Substitutions in a nanobody against a DUF47 family protein

The nanobody covered a mostly helical surface on a DUF47 family protein from Methanomicrobia. Aspartates, a histidine and a lysine made one part of that surface polar, while leucines and an isoleucine-bearing C-terminal loop made another part hydrophobic.

Target sequence: MREEKKEKKVSEIFLKTVNSFYKESATIFKECDEILDNYKKGKDITDDLNAFKLRRPSIFALIDGIFHKEVDLEDKLDRAGIEEEKREKMREFKNRFAGLSDEIDLFVLAELGIGI

Starting nanobody sequence: QVQLVESGGGLVQPGGSLRLSCAASGFSVRDLNMYWVRQAPGKGPEWLSHMKGGSGRTKYTDSVKGRFTISRDNAKNTLYLQMNSLKPDDTAVYYCVAIDRSYGPTFYWGQGTQVTVSS

Structure prediction before any mutation:
């Protein structure tokens, strides 16, 4: 009962987040293009990542999942009946921003108290 | 139940080598991102290296790049850190860490293994 209610709430948030990601994808891609460009220029992107997460906490968690839980994410998308064009956008994001994957991981570590 | 057990630490002279092992149970080492972290006396924990789940792609902090190598053996469910050209500044407790992101990030830490590099 308690575990089932938690899973329903997580599924609803997940669906809303996927739909928001797709709807806002042009803006999200533009913001991430700027962050990746700064990273390639050797700039510290910690403030950029923090600002992005503060504006879009649920989308940041989805992006973290796109890079770090690939198999589980595809299974969740399949079970939720997510349309192929939304899945294609998420795959496009993963491929385009693969260069940020490690930095997002390190950002999560730093937030949890590990010096990077 | 997730467990991480480090071994392979010890006393070594500057310039020496050690290989640390992290035996994992309760998950497959290829399913989670895994990390080596150290904590020197009087300092906070410091990230050294990680290996992505799935792909196995690696990254290192600058101070250990070229000297330390992270690897894994999926059949033994074990993560490794090969440490070469050890320096006194490498003296620390070394931890193996995994992050489960299913319901937000949850850290799993090993007990740590002491590495002492004495001149």
């Amino acid at each position: 009962m308690r575990e089932e209610k938690k899973e329903k709430k997580v599924s609803e948030i997940f669906l809303k987040t996927v739909n928001s990601f797709y709807k806002e994808s042009a803006t999200i891609f533009k913001e991430c293009d700027e962050i990746l460009d700064n990273y390639k220029k050797g700039k510290d992107i910690t403030d950029d990542l923090n600002a992005f997460k503060l504006r879009r906490p649920s989308i940041f968690a989805l992006i973290d999942g796109i890079f770090h839980k690939e198999v589980d994410l595809e299974d969740k998308l399949d079970r939720a009946g997510i349309e192929e064009e939304k899945r294609e956008k998420m795959r496009e994001f993963k491929n385009r921003f693969a260069g940020l994957s490690d930095e997002i991981d390190l950002f999560v570590l730093a937030e949890l108290g590990i010096g990077i | 139940q997730v467990q991480l057990v480090e071994s392979g630490g010890g006393l070594v002279q500057p310039g020496g080598s050690l290989r640390l092992s992290c035996a994992a149970s309760g998950f497959s080492v290829r399913d989670l991102n895994m990390y080596w972290v150290r904590q020197a006396p009087g300092k906070g924990p410091e990230w050294l290296s990680h290996m992505k789940g799935g792909s196995g792609r690696t990254k290192y902090t600058d101070s250990v790049k070229g000297r330390f190598t992270i690897s894994r053996d999926n059949a033994k469910n074990t993560l490794y850190l090969q440490m070469n050209s050890l320096k006194p500044d490498d003296t620390a407790v070394y931890y193996c860490v995994a992050i489960d992101r299913s319901y937000g990030p949850t850290f799993y830490w090993g007990q740590g293994t002491q590495v002492t590099v004495s001149s």

All structures were modeled, so every binding effect is a prediction and none was measured. Numbering runs sequentially along each chain and follows no antibody scheme. Each step made substitutions in the reference, meaning the best binder so far, and was compared with it.

Step 1 made Y35F in CDR1 and D100N in CDR3. Binder Y35 had hydrogen-bonded to target D105 and packed against it and L109, while binder D100 only grazed target K69. When it came to this pair, predicted binding got worse. The phenylalanine kept the packing without the hydrogen bond, and the asparagine made no lasting contact. The missing hydroxyl may have mattered, though binder H50 also lost its bond to target D102.

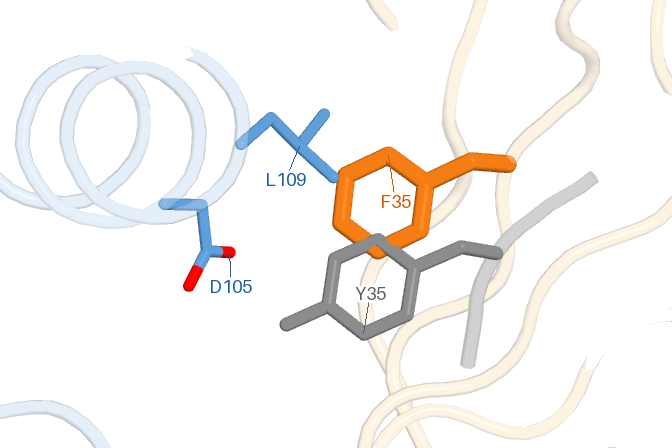
Y35F beside target D105 and L109, with the old side chain gray, the new one orange and target residues blue. Here and below, any dashes link polar atoms that lie close in one sampled model; the text goes by what most predictions agree on, which may be fewer bonds.

Step 2 made K52Y and K59L in CDR2. Binder K52 had hydrogen-bonded to target H68 and S101, and binder K59 had rested on target D102 and formed a salt bridge with E103. The substitutions rendered the binder far less potent in the prediction. No reliable pose emerged. Removing two positive charges beside an acidic surface was a plausible cause.

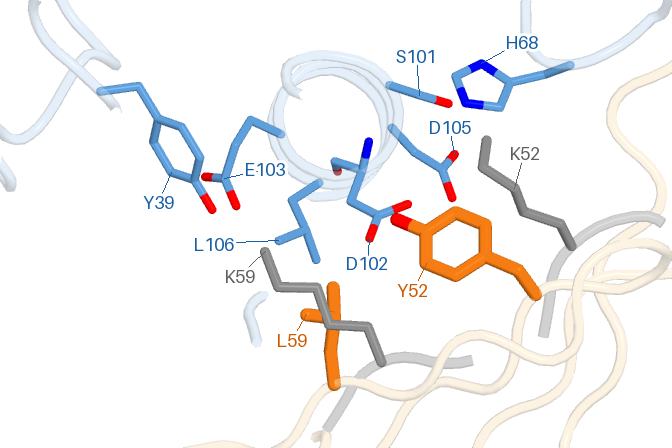
K52Y and K59L with target H68, S101, D102 and E103.

Step 3 made Y35N and, in CDR3, R101E. Binder Y35 had contacted target D105 and L109. Binder R101 had formed salt bridges with target D64 and D105 and lain against H68 and K69. It seemed from the model that this variant bound far less strongly than the reference. Its placement was uncertain, but a glutamate would be expected to repel both aspartates, and asparagine offers little of a ring's packing surface.

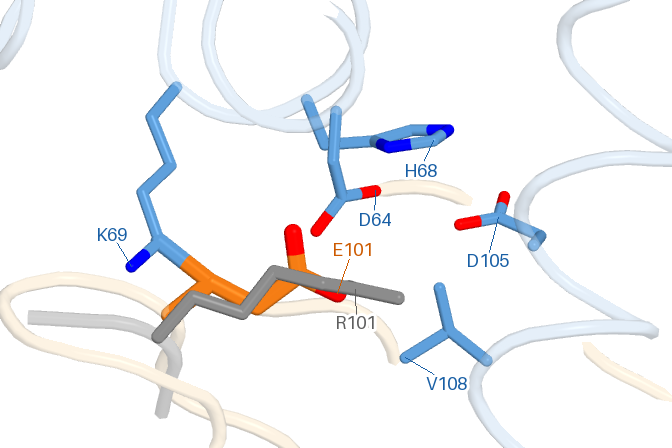
R101E with target D64, H68, K69 and D105.

Step 4 made K59A and, in CDR3, I99L. The lysine had contacted target D102 and E103, and the isoleucine had just reached target L109. For this variant, predicted affinity declined sharply. Without a dependable pose, the contacts could not show whether shortening the lysine or moving the isoleucine's branch was responsible.

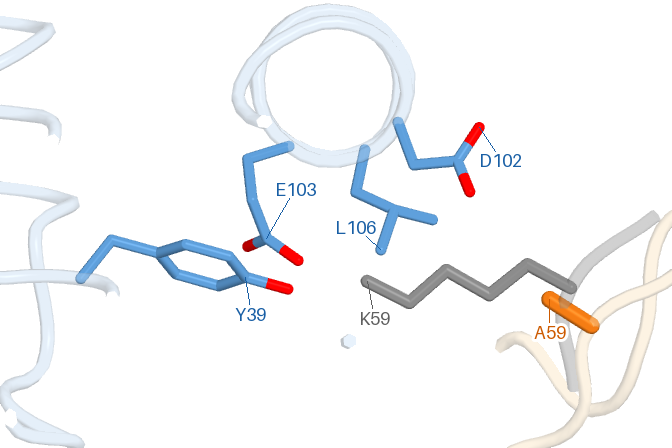
K59A with target D102, E103 and L106.

Step 5 made R57I in CDR2 and R101K. Binder R57 had formed a salt bridge with target D102, as binder R101 had with target D64 and D105. With these substitutions, modeled binding got worse. The lysine kept both bridges and hydrogen-bonded to target H68, whereas the isoleucine held no contact. This suggested a cost from the lost D102 pairing, although the two changes were not separated.

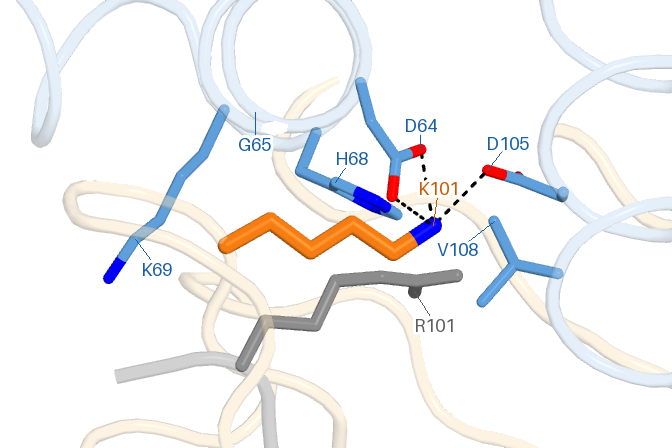
R101K with target D64, G65, H68 and D105.

Step 6 made R57N alone, replacing the arginine paired with target D102. R57N was predicted to render the binder less potent. The asparagine found no steady partner, and binder N33 lost its hydrogen bond to target D105, though binder D100 gained a salt bridge with target K69. Reaching the D102 carboxylate probably called for a long, positive side chain.

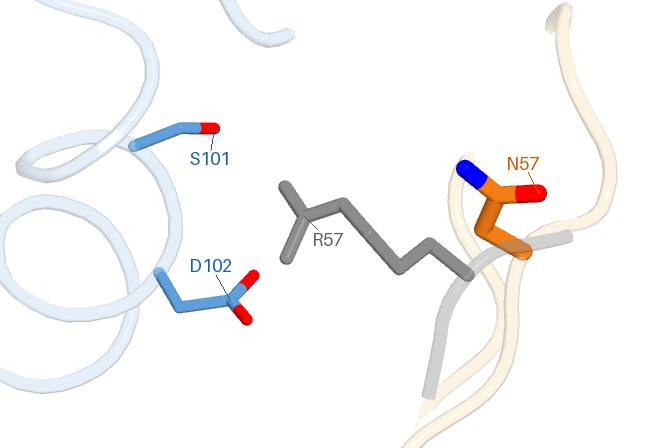
R57N with target S101 and D102.

Step 7 made N33H in CDR1 and K52Y. The asparagine had hydrogen-bonded to target H68 and D105, and the lysine to target H68 and S101. In the prediction, the variant seemed to bind much more weakly than the reference. The model could not place it with confidence. Two rings may have fitted poorly where slimmer polar groups had shared the target histidine.

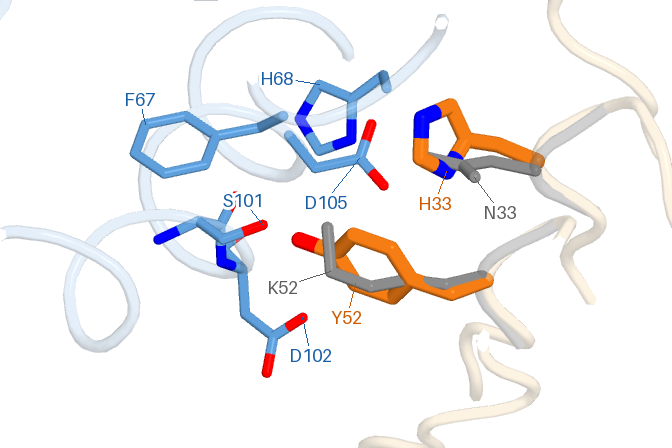
K52Y and N33H laid onto the reference pose, with target H68, S101 and D105.

Step 8 made R57W and, in CDR3, S102L. The arginine had paired with target D102, and the serine had brushed target K69. For this variant, computed affinity declined. The leucine packed against target D72, L73 and K76, but the tryptophan made no stable contact, and binder P105 came off target V108. The added packing apparently did not repay those losses.

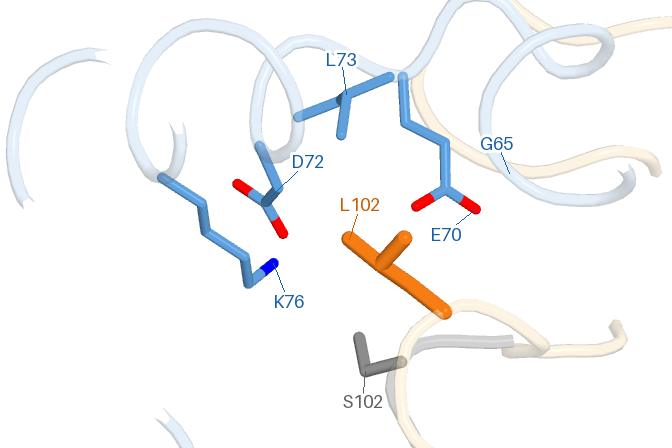
S102L with target D72, L73 and K76, the old binder laid onto the new pose.

Step 9 made K52Y and R57K, replacing the lysine bonded to target H68 and S101 and the arginine paired with target D102. When it came to this combination, predicted binding got much worse. No trustworthy pose was found. Every variant carrying K52Y had fared this way, which cast suspicion on the tyrosine, but it was never tested alone.

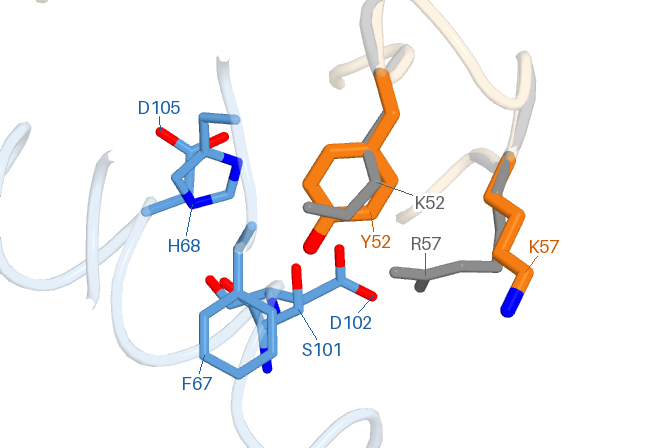
K52Y and R57K laid onto the reference pose, with target H68, S101 and D102.

Step 10 made R101Y and F107Y in CDR3. The arginine had bridged target D64 and D105, and the phenylalanine had packed against target L109, L112 and I114. The pair rendered the binder far less potent in the model. Its position was unresolved. Losing the charge beside the aspartates, or bringing a hydroxyl to a hydrophobic patch, could have contributed.

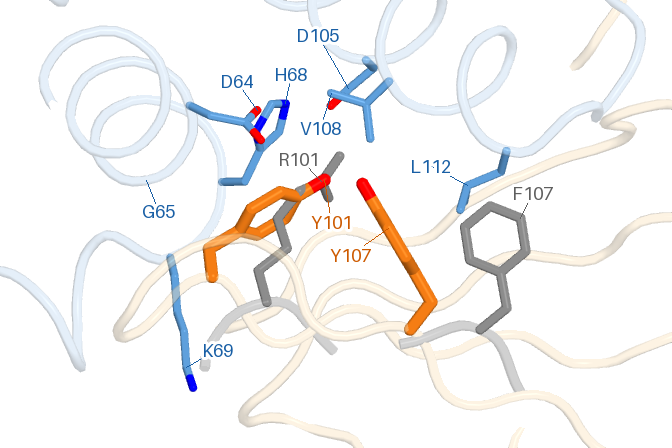
R101Y and F107Y with target D64, D105, V108 and L112.

Step 11 made P105Y and F107A in CDR3. The proline had rested on target V108, and the phenylalanine on target L109, L112 and I114. It seemed from the prediction that this variant bound more strongly, and it became the reference. The tyrosine hydrogen-bonded to target D64 and packed against D64, V108 and L112. The alanine only skimmed target L112, which binder I99 now packed against. Moving the aromatic bulk along the loop may have fitted the helices better, though neither substitution could be credited alone.

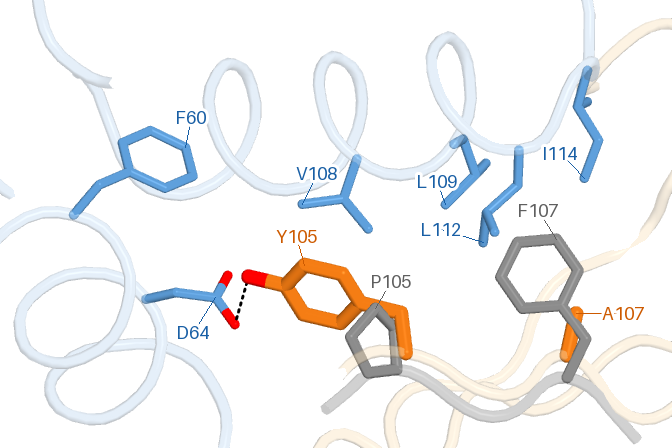
P105Y and F107A with target D64, V108, L109, L112 and I114.

Step 12 made H50T in CDR2, where the histidine had both hydrogen-bonded to and packed against target D102. For the H50T variant, predicted affinity improved, and the substitution was carried forward. The threonine made only slight contact with target D105. Salt bridges from binder K52 to target E70 and from binder K59 to target E103 also disappeared. The contacts did not explain the gain, though a smaller side chain might have eased crowding.

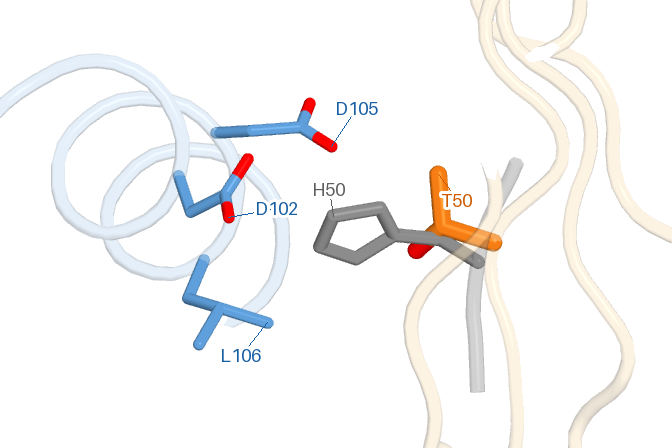
H50T with target D102, D105 and L106.

Step 13 made Y35D and R57Q. The tyrosine had engaged target D105 and L109, and the arginine target D102. With this pair, computed binding got much worse. The aspartate scarcely reached target L109, the glutamine had no steady partner, and binder Y105 lost its bond to target D64. Besides removing packing and a salt bridge, the changes put a negative charge near target D105, which was probably unfavorable.

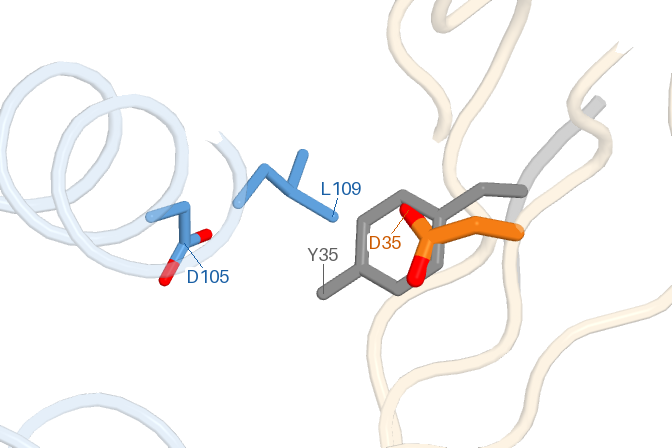
Y35D with target D105 and L109.

Step 14 made I99G, replacing an isoleucine that now packed against target L109 and L112. I99G was predicted to leave the binder far less potent. Glycine held neither leucine, and hydrogen bonds from binder R101 to target K69 and from binder Y105 to target D64 were lost. The substitution likely opened a hydrophobic gap and loosened CDR3.

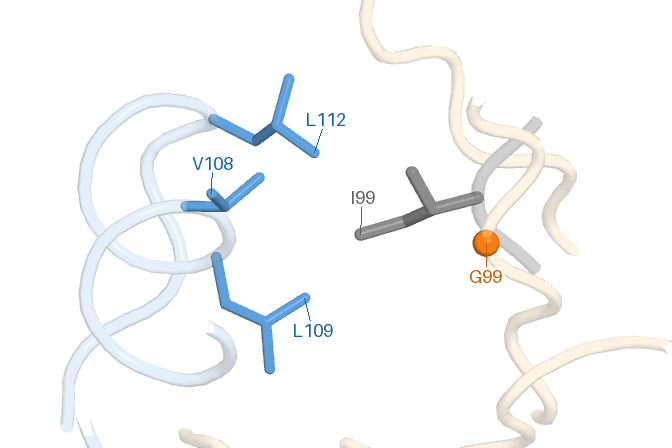
I99G with target V108, L109 and L112.

Step 15 made L32S in CDR1 and Y105F. The leucine had no regular target contact, while the tyrosine had hydrogen-bonded to target D64 and packed against D64 and V108. The modeled variant seemed to bind more strongly than the reference, and both substitutions were kept. The serine stayed off the target. The phenylalanine gave up the hydrogen bond, kept the packing and added target F60, while binder W47 gained packing on target I116. Ring-to-ring contact may have been worth more than the hydroxyl, but an indirect effect of L32S remained possible.

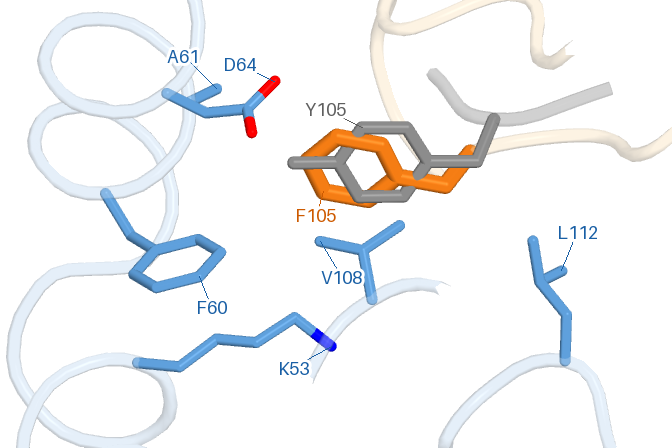
Y105F with target F60, D64 and V108.

Step 16 made R101Y and F105L. The arginine had bridged target D64 and D105 while lying against H68 and K69, and the phenylalanine had covered target F60, D64 and V108. For this variant, predicted affinity fell steeply. The leucine retained those partners and added target A61, whereas the tyrosine lay against target G65, K69, D72 and L73, hydrogen-bonding to D72 and the L73 backbone. These contacts apparently could not replace the salt bridges.

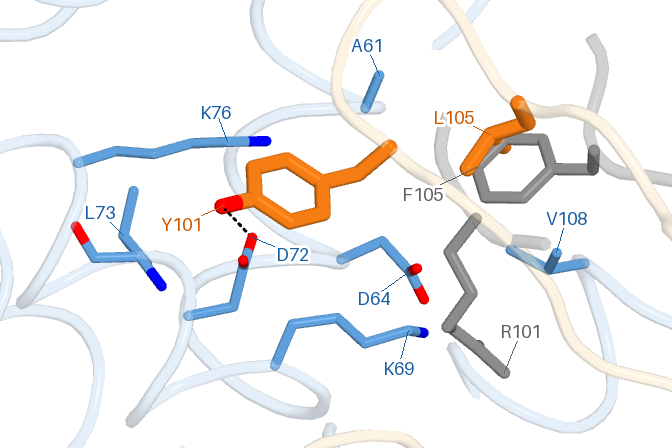
R101Y and F105L with target A61, D64, K69, D72, L73 and V108.

Step 17 made R101F alone, again replacing the partner of target D64 and D105. When it came to R101F, predicted binding got far worse. The ring packed against target D64, H68 and V108, while binder N33 and K52 lost their hydrogen bonds to target H68 and S101, respectively. Filling the site without a positive charge appeared insufficient.

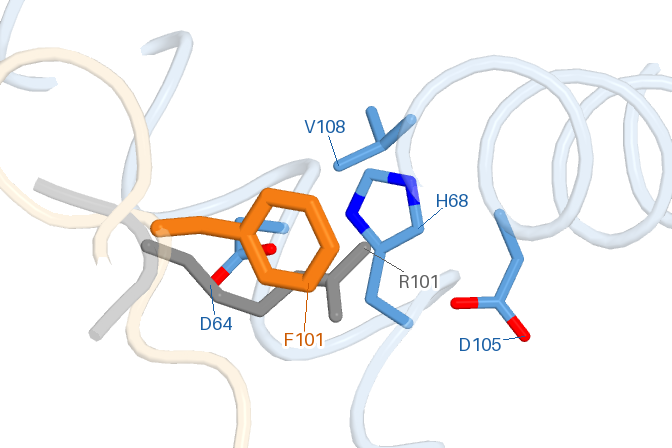
R101F with target D64, H68, D105 and V108, the old binder laid onto the new pose.

Step 18 made N33H and I99P. The asparagine had hydrogen-bonded to target H68, and the isoleucine had sat against target L109 and L112. Together the substitutions rendered the binder much less potent in the prediction. The histidine packed against target H68 and D105 and hydrogen-bonded to D105, but the proline left the leucines and merely grazed target K69. Given the I99G result, that lost packing was the likelier cause.

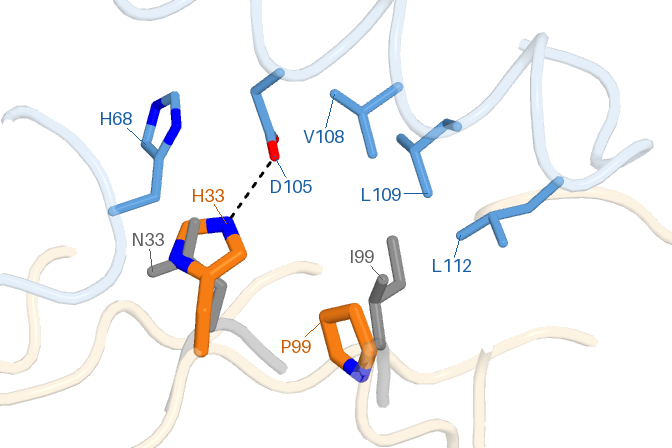
N33H and I99P with target H68, D105, L109 and L112.

Step 19 made R101E alone, reversing the charge that had paired with target D64 and D105. It seemed from the model that this variant bound far less strongly than the reference. The glutamate formed a salt bridge with target K69 instead, and binder I99 lost its packing on target L109. Pairing with the lysine probably could not offset placing an acid near both aspartates.

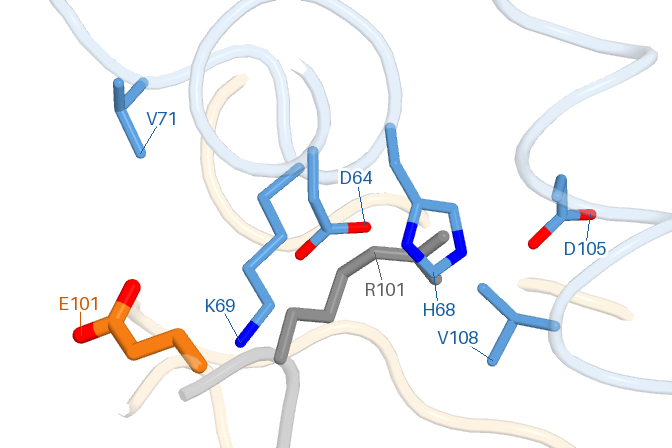
R101E with target D64, H68, K69 and D105.

The best design was the reference from step 15, which carried L32S, H50T, P105F and F107A relative to the start. It was predicted to bind far better than the starting nanobody, and its interface was modeled with confidence.

Final nanobody sequence: QVQLVESGGGLVQPGGSLRLSCAASGFSVRDSNMYWVRQAPGKGPEWLSTMKGGSGRTKYTDSVKGRFTISRDNAKNTLYLQMNSLKPDDTAVYYCVAIDRSYGFTAYWGQGTQVTVSS

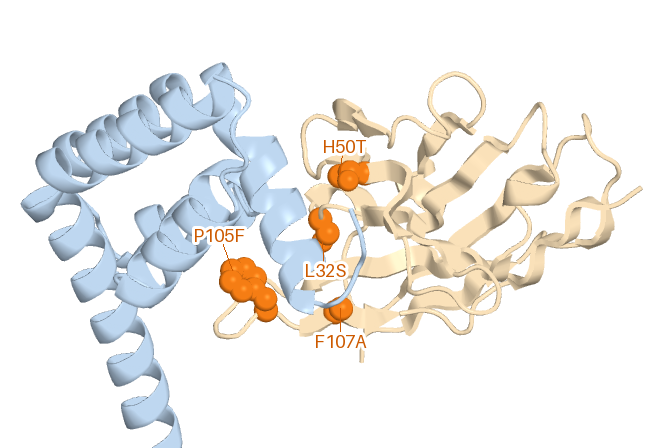
The final complex, with the target pale blue, the binder pale orange and side chains that differ from the start as orange spheres.

On the polar part of this target, the predictions favored long, positive binder side chains: R101 between target D64 and D105, and R57 against target D102. Lysine at binder position 101 kept the salt bridges but was never tested alone. The favored designs also retained binder N33, Y35 and K52 as hydrogen-bond partners for target H68, D105 and S101, and binder K59 against target D102, although evidence for these came only from paired substitutions.

On the hydrophobic part, the predictions favored binder I99 against target L109 and L112, and an aromatic ring at binder position 105 together with a small residue at 107. Phenylalanine at 105 reached target F60 as well as V108. Binder framework residues V37, P45, W47 and W109 held the target's C-terminal loop and were never varied.

Elsewhere in the binder, the predictions preferred threonine to histidine at position 50, despite its sparser contacts. They argued against aromatic or acidic residues at 101, neutral residues at 57 and removal of the side chain at 99. Less directly, they also argued against tyrosine at 52 and against replacing Y35.